The site on this Bacillaceae transcriptional regulator poses a mixed chemical problem. Two helices and their connecting loop place acidic and basic side chains among small nonpolar ones, so an antibody must cover the nonpolar patches without burying charges unpaired.

Target sequence: MSNESLLTLFRENLTLLQALGDPVRQDIIIILASNGELNVGEITALTELSRPAVSHHLKILKESNIIRMDKMGKNNVYSLDAKDSLKKLKGLISEVENSCNS

Starting antibody Fv: VH: QVQLQQSGAELVRPGTSVKISCKASGYISPHSSIGWVKQRPGHGLEWIGDILLAYGYTNYNEKFKGKATLTADTSSSTAYMQLSSLTSEDSAVYFCATLKRGPDYWGQGTTLTVSS VL: DIQMTQSSSSFSVSLGDRTTITCKASEDIKRVVAWFQQKPGNAPRLLISGRLTLQTGVPSRFSGSGSGKDYTLSITSLQTEDVATYYCQQAYSDTVTFGGGTKLEIK

All structures and effects described here come from computational prediction, not measurement. H: and L: mark the antibody's heavy and light chains, each numbered sequentially, and residues without a prefix belong to the target. Each variant is built on the template, the best design so far.

## Variant 1: H:Y57D and L:D94L

H:Tyr57, in CDR-H2, rests against His56, while L:Asp94, in CDR-L3, forms a salt bridge with Arg51. With both replaced, predicted affinity shows no real departure from the template, which is kept. H:Asp57 hydrogen-bonds to His56, and H:Leu52 now reaches that ring too, but L:Leu94 holds Arg51 only through a backbone hydrogen bond. A gain and a loss may be cancelling.

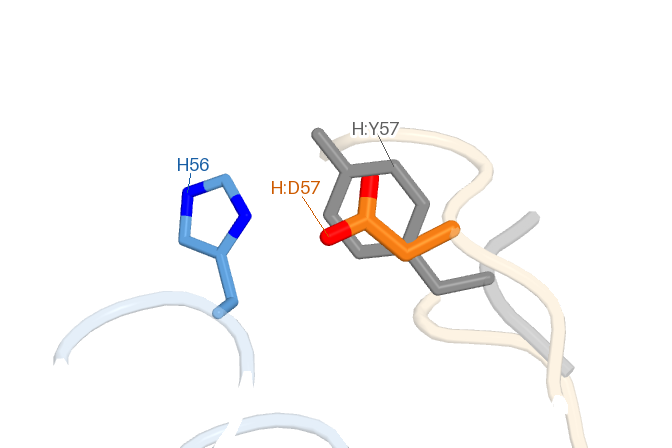
H:Y57D beside His56, with the old side chain gray, the new one orange and the target blue. The close-ups each come from a single predicted structure, whose polar contacts are dashed; the text goes by what most predictions agree on, which may be fewer bonds.

## Variant 2: H:Y57D

Here only the tyrosine against His56 is replaced. Relative to the template, this makes a better predicted binder, and it is carried forward. The aspartate's hydrogen bond and the H:Leu52 contact both reappear, suggesting that His56 suits a compact polar partner here. By comparison, L:D94L probably cancelled this benefit in variant 1.

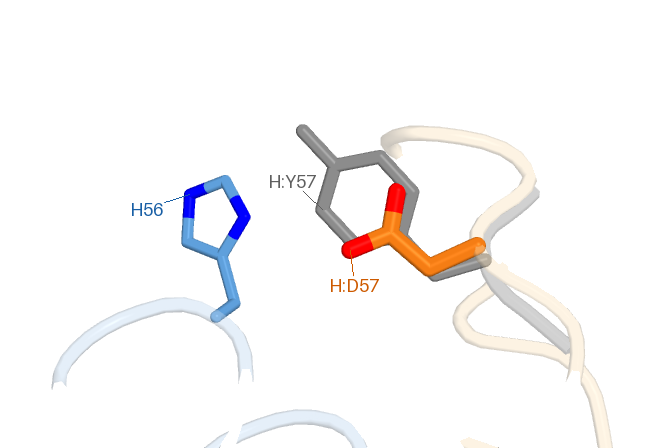
H:Y57D with target His56.

## Variant 3: H:K100I and L:R51A

H:Lys100, in CDR-H3, grazes the stretch from Glu48 to Arg51, and L:Arg51, in CDR-L2, leans on Leu46. Once both are replaced, affinity is expected to be much lower. No reliable pose emerges. Losing two positive charges near an acidic part of the target could matter, but their effects cannot be separated.

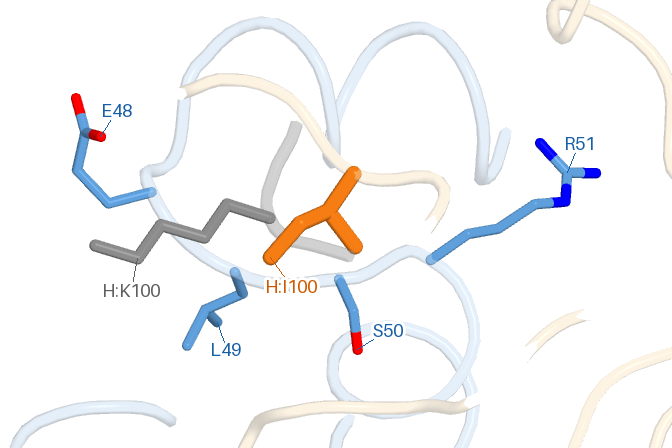
H:K100I with target Glu48, Leu49, Ser50 and Arg51.

## Variant 4: H:S33I and L:D94Y

H:Ser33, in CDR-H1, hydrogen-bonds to Ser50 and touches Pro52, while L:Asp94 pairs with Arg51. This variant is predicted to stick far worse than the template, and its placement is uncertain. Isoleucine may crowd the start of the second helix, and tyrosine cannot supply the salt bridge. Either could be responsible.

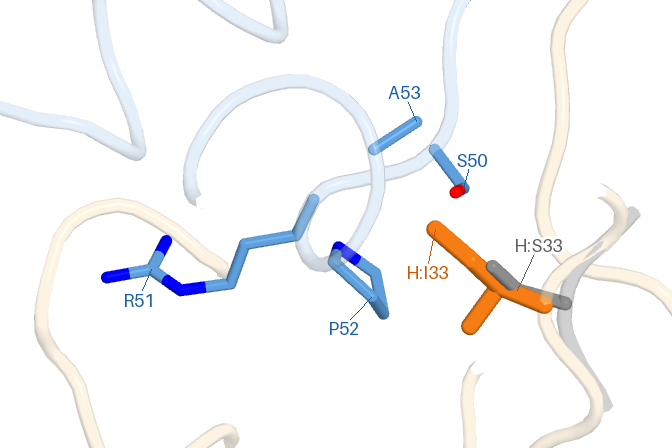
H:S33I, with the variant laid onto the earlier design's pose, beside target Ser50, Arg51, Pro52 and Ala53.

## Variant 5: H:Y55R and L:G50L

H:Tyr55, in CDR-H2, lies against His56, and L:Gly50, in CDR-L2, only brushes Ala45. The variant's computed affinity comes out far behind the template's. The new residues contact those same partners, and H:Lys100 gains a salt bridge to Glu48. However, His56 loses its H:Leu52 contact and H:Asp57 hydrogen bond, and H:Arg101 loses its bond to the Thr47 backbone. Disruption around His56 is a plausible cause, though neither replacement is isolated.

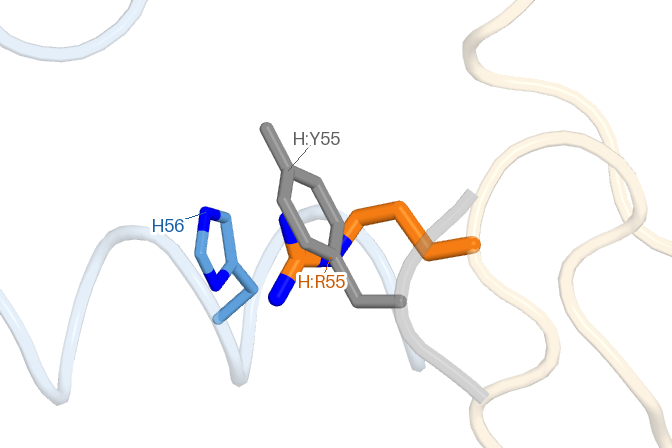
H:Y55R with target His56.

## Variant 6: H:L99K

H:Leu99, in CDR-H3, sits just within reach of Ser50 and Pro52. Lysine here likely makes a looser binder than the template. It skims only Ser50, and H:Arg101 no longer packs against Thr47. The position seems to offer a charge no partner.

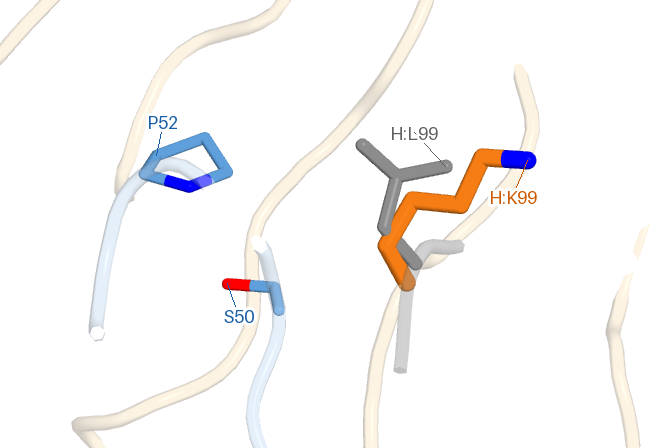
H:L99K with target Ser50 and Pro52.

## Variant 7: H:H31N and H:S33G

In CDR-H1, H:His31 has no consistent target contact, whereas H:Ser33 engages Ser50 and Pro52. Predicted affinity improves, and both replacements enter the template. H:Asn31 packs against Leu49 and Ala53, hydrogen-bonds to His57 and makes a backbone hydrogen bond with Ser50. H:Gly33 gives up the serine's bond, but H:Leu99 settles onto Ser50 and Pro52. Smaller residues may let the loop sit closer, although the credit belongs to the pair.

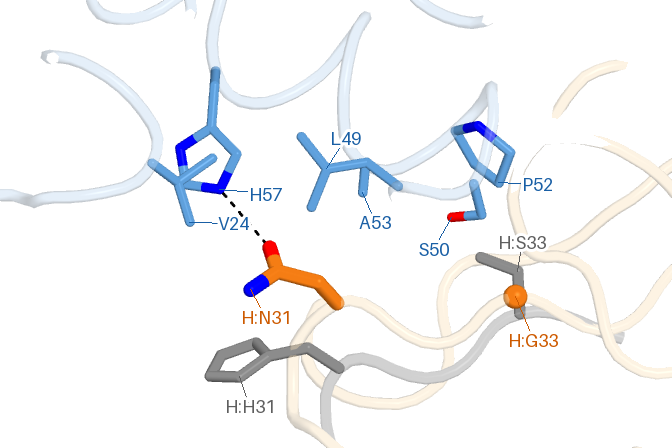
H:H31N and H:S33G with target Val24, Leu49, Ser50, Pro52, Ala53 and His57.

## Variant 8: H:D50Y

H:Asp50, in CDR-H2, packs against Pro52. Tyrosine here makes a much poorer predicted binder than the template. It still touches Pro52, and H:Leu99 loses Ser50, a small change that hardly explains the drop. The aspartate's size, or its charge near Arg51, may matter.

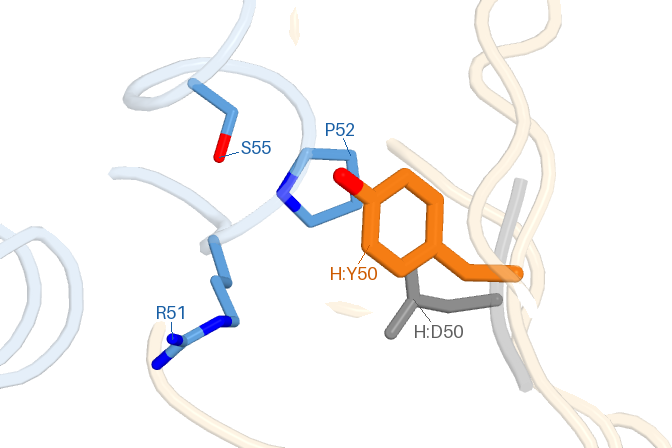
H:D50Y with target Arg51, Pro52 and Ser55.

## Variant 9: H:D50N and L:Y92V

Alongside the aspartate on Pro52, this variant replaces L:Tyr92 in CDR-L3, which covers Asn39 and Glu42 and makes a backbone hydrogen bond to Asn39. With both changes, expected affinity is far lower, and no dependable pose is found. Asparagine keeps the aspartate's shape without its charge, while valine lacks the tyrosine's reach. Either loss could count.

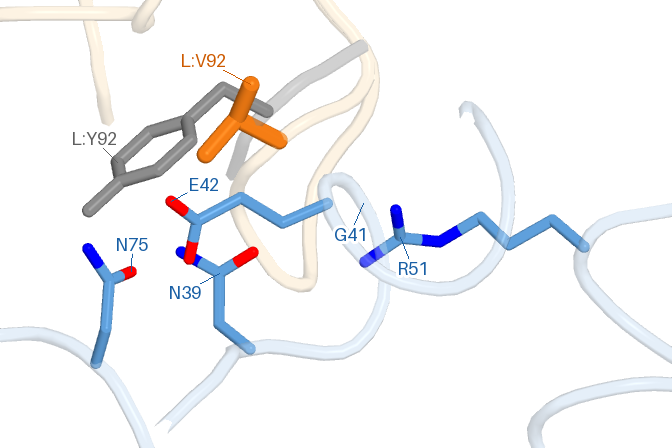
L:Y92V with target Asn39, Gly41, Glu42, Arg51 and Asn75.

## Variant 10: L:R51W

In the current template, L:Arg51 only lightly touches Ala45 and Leu46. The tryptophan variant is modelled as holding the target far less well. The ring finds no stable contact, and the interface shifts. L:Lys30 trades packing on Glu42 for a salt bridge, and L:Asp94 gains backbone hydrogen bonds to Arg51 and Asn75, while CDR-H3 loses packing on Ser50 and Ala45. The arginine may help position the antibody through its charge or flexibility.

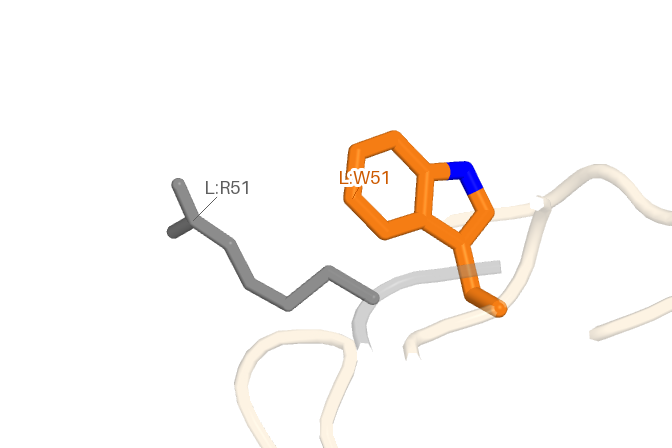
L:R51W, with the old binder laid onto the new pose and no target residue close enough to draw.

## Variant 11: H:D50M and H:L52R

H:Asp50 touches Pro52, and H:Leu52 spans Pro52, Ala53 and His56. Computed affinity falls far behind the template's, with no trustworthy pose. Arginine may bring an unwelcome charge onto this largely nonpolar helix face, but the aspartate is lost too, so the cause remains open.

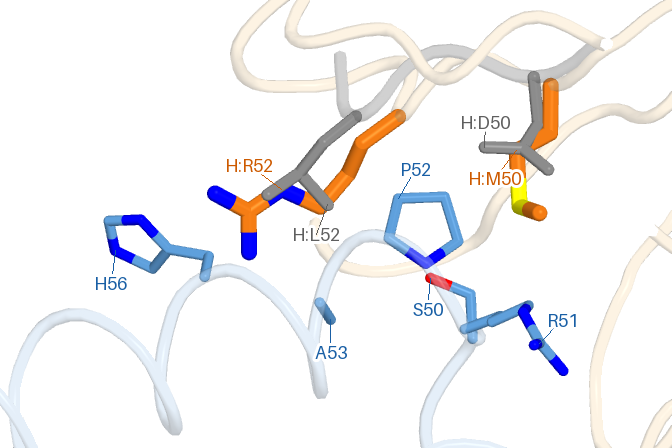
H:L52R and H:D50M with target Ser50, Arg51, Pro52, Ala53 and His56.

## Variant 12: H:N31S

H:Asn31 contacts Leu49, Ser50, Ala53 and His57. Serine likely loosens binding relative to the template. Of these contacts only the backbone bond with Ser50 survives, and H:Leu99 also slips off Ser50. Serine appears too short to reach His57 or fill the space, which argues that the asparagine side chain itself contributes.

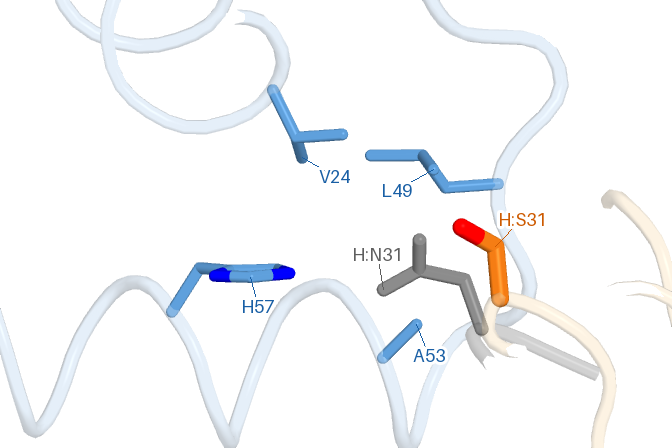
H:N31S with target Val24, Leu49, Ala53 and His57.

## Variant 13: L:G50Y and L:V96L

L:Gly50 scarcely meets Ala45, and L:Val96, in CDR-L3, has no lasting target contact. The prediction is an improvement in affinity, and both replacements join the template. L:Tyr50 lies on Thr44 and Ala45, and L:Leu96 reaches Arg51. H:Arg101 exchanges its Ala45 packing and a Glu48 salt bridge for a hydrogen bond to the Ala45 backbone. Together the larger side chains probably fill gaps, which also suggests that bulk at L:50 was not in itself the trouble in variant 5.

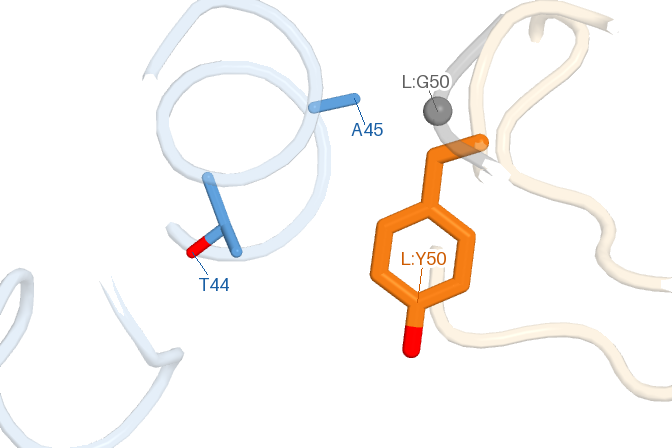
L:G50Y with target Thr44 and Ala45.

## Variant 14: H:L99K and L:D94L

H:Leu99 now packs against Pro52, and L:Asp94 still pairs with Arg51. Replacing both gives a far poorer predicted binder than the template. The Pro52 contact goes, and the salt bridge gives way to a backbone hydrogen bond. H:Arg101 regains its Glu48 bridge but releases the Thr47 backbone. Both replacements looked costly earlier, and their penalties may add.

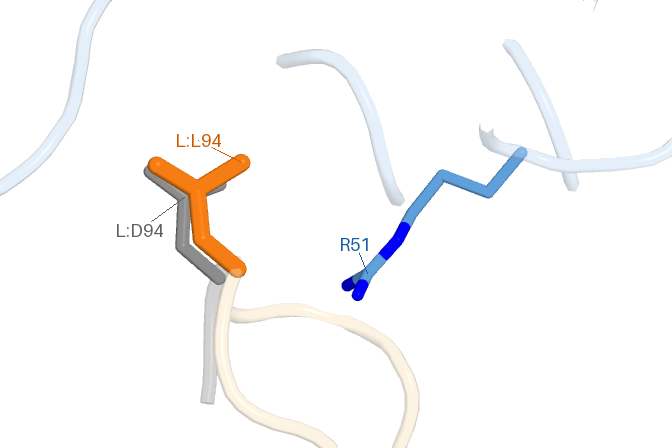
L:D94L with target Arg51.

## Variant 15: H:L99K and L:K30R

The leucine on Pro52 is replaced along with L:Lys30, which rests on Glu42 from CDR-L1. Affinity is expected to be lower, so the template stands. L:Arg30 bridges to Glu42, H:Arg101 bridges to Glu48, and H:Gly33 gains a backbone bond with Ser50. Yet H:Lys99 makes no steady contact, and H:Arg101 loses its bonds to the Ala45 and Thr47 backbone. The new salt bridges apparently cannot compensate.

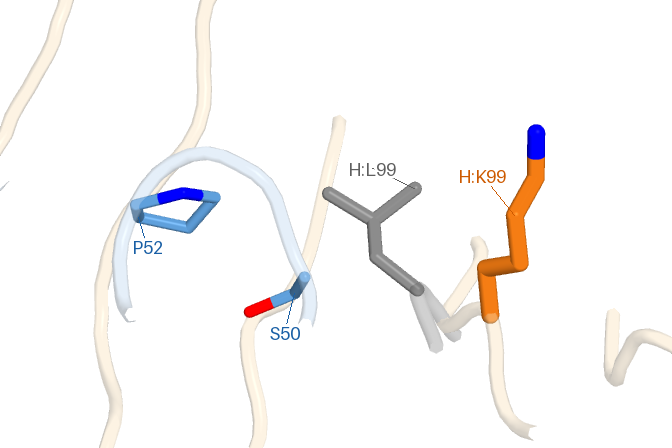
H:L99K with target Ser50 and Pro52.

## What the target wants

The best design is variant 13, carrying H:H31N, H:S33G, H:Y57D, L:G50Y and L:V96L. It is predicted to bind far better than the starting antibody, with moderate confidence in the modelled interface.

Final sequence: VH: QVQLQQSGAELVRPGTSVKISCKASGYISPNSGIGWVKQRPGHGLEWIGDILLAYGDTNYNEKFKGKATLTADTSSSTAYMQLSSLTSEDSAVYFCATLKRGPDYWGQGTTLTVSS VL: DIQMTQSSSSFSVSLGDRTTITCKASEDIKRVVAWFQQKPGNAPRLLISYRLTLQTGVPSRFSGSGSGKDYTLSITSLQTEDVATYYCQQAYSDTLTFGGGTKLEIK

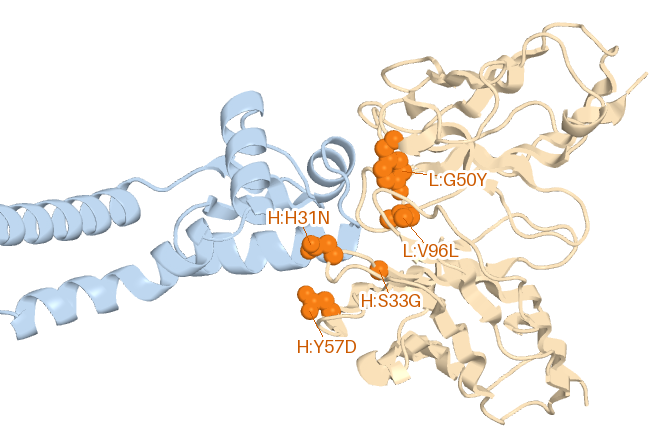
The final complex, with the target pale blue, the binder pale orange and side chains that differ from the start as orange spheres.

Around Pro52 and His56, the predictions favor nonpolar packing edged by compact polar groups. Leucines at H:52 and H:99 cover Pro52, with aspartate retained at H:50. His56 takes tyrosine at H:55 and aspartate at H:57, which also pairs with Lys59 in the final model. Asparagine at H:31, accompanied by glycine at H:33, reaches His57.

Arg51 is best served by aspartate at L:94, with leucine alongside at L:96. Around the first helix, the favored arrangement has tyrosines at L:50 and L:92, arginine at L:51, and H:Arg101 bonding to the target backbone.

The predictions argue against lysine at H:99, serine at H:31, bulky aromatics at H:50 or L:51, and giving up the Arg51 salt bridge. Extra salt bridges to Glu42 or Glu48 are no substitute for close fit, since every variant that gains one is predicted to bind worse.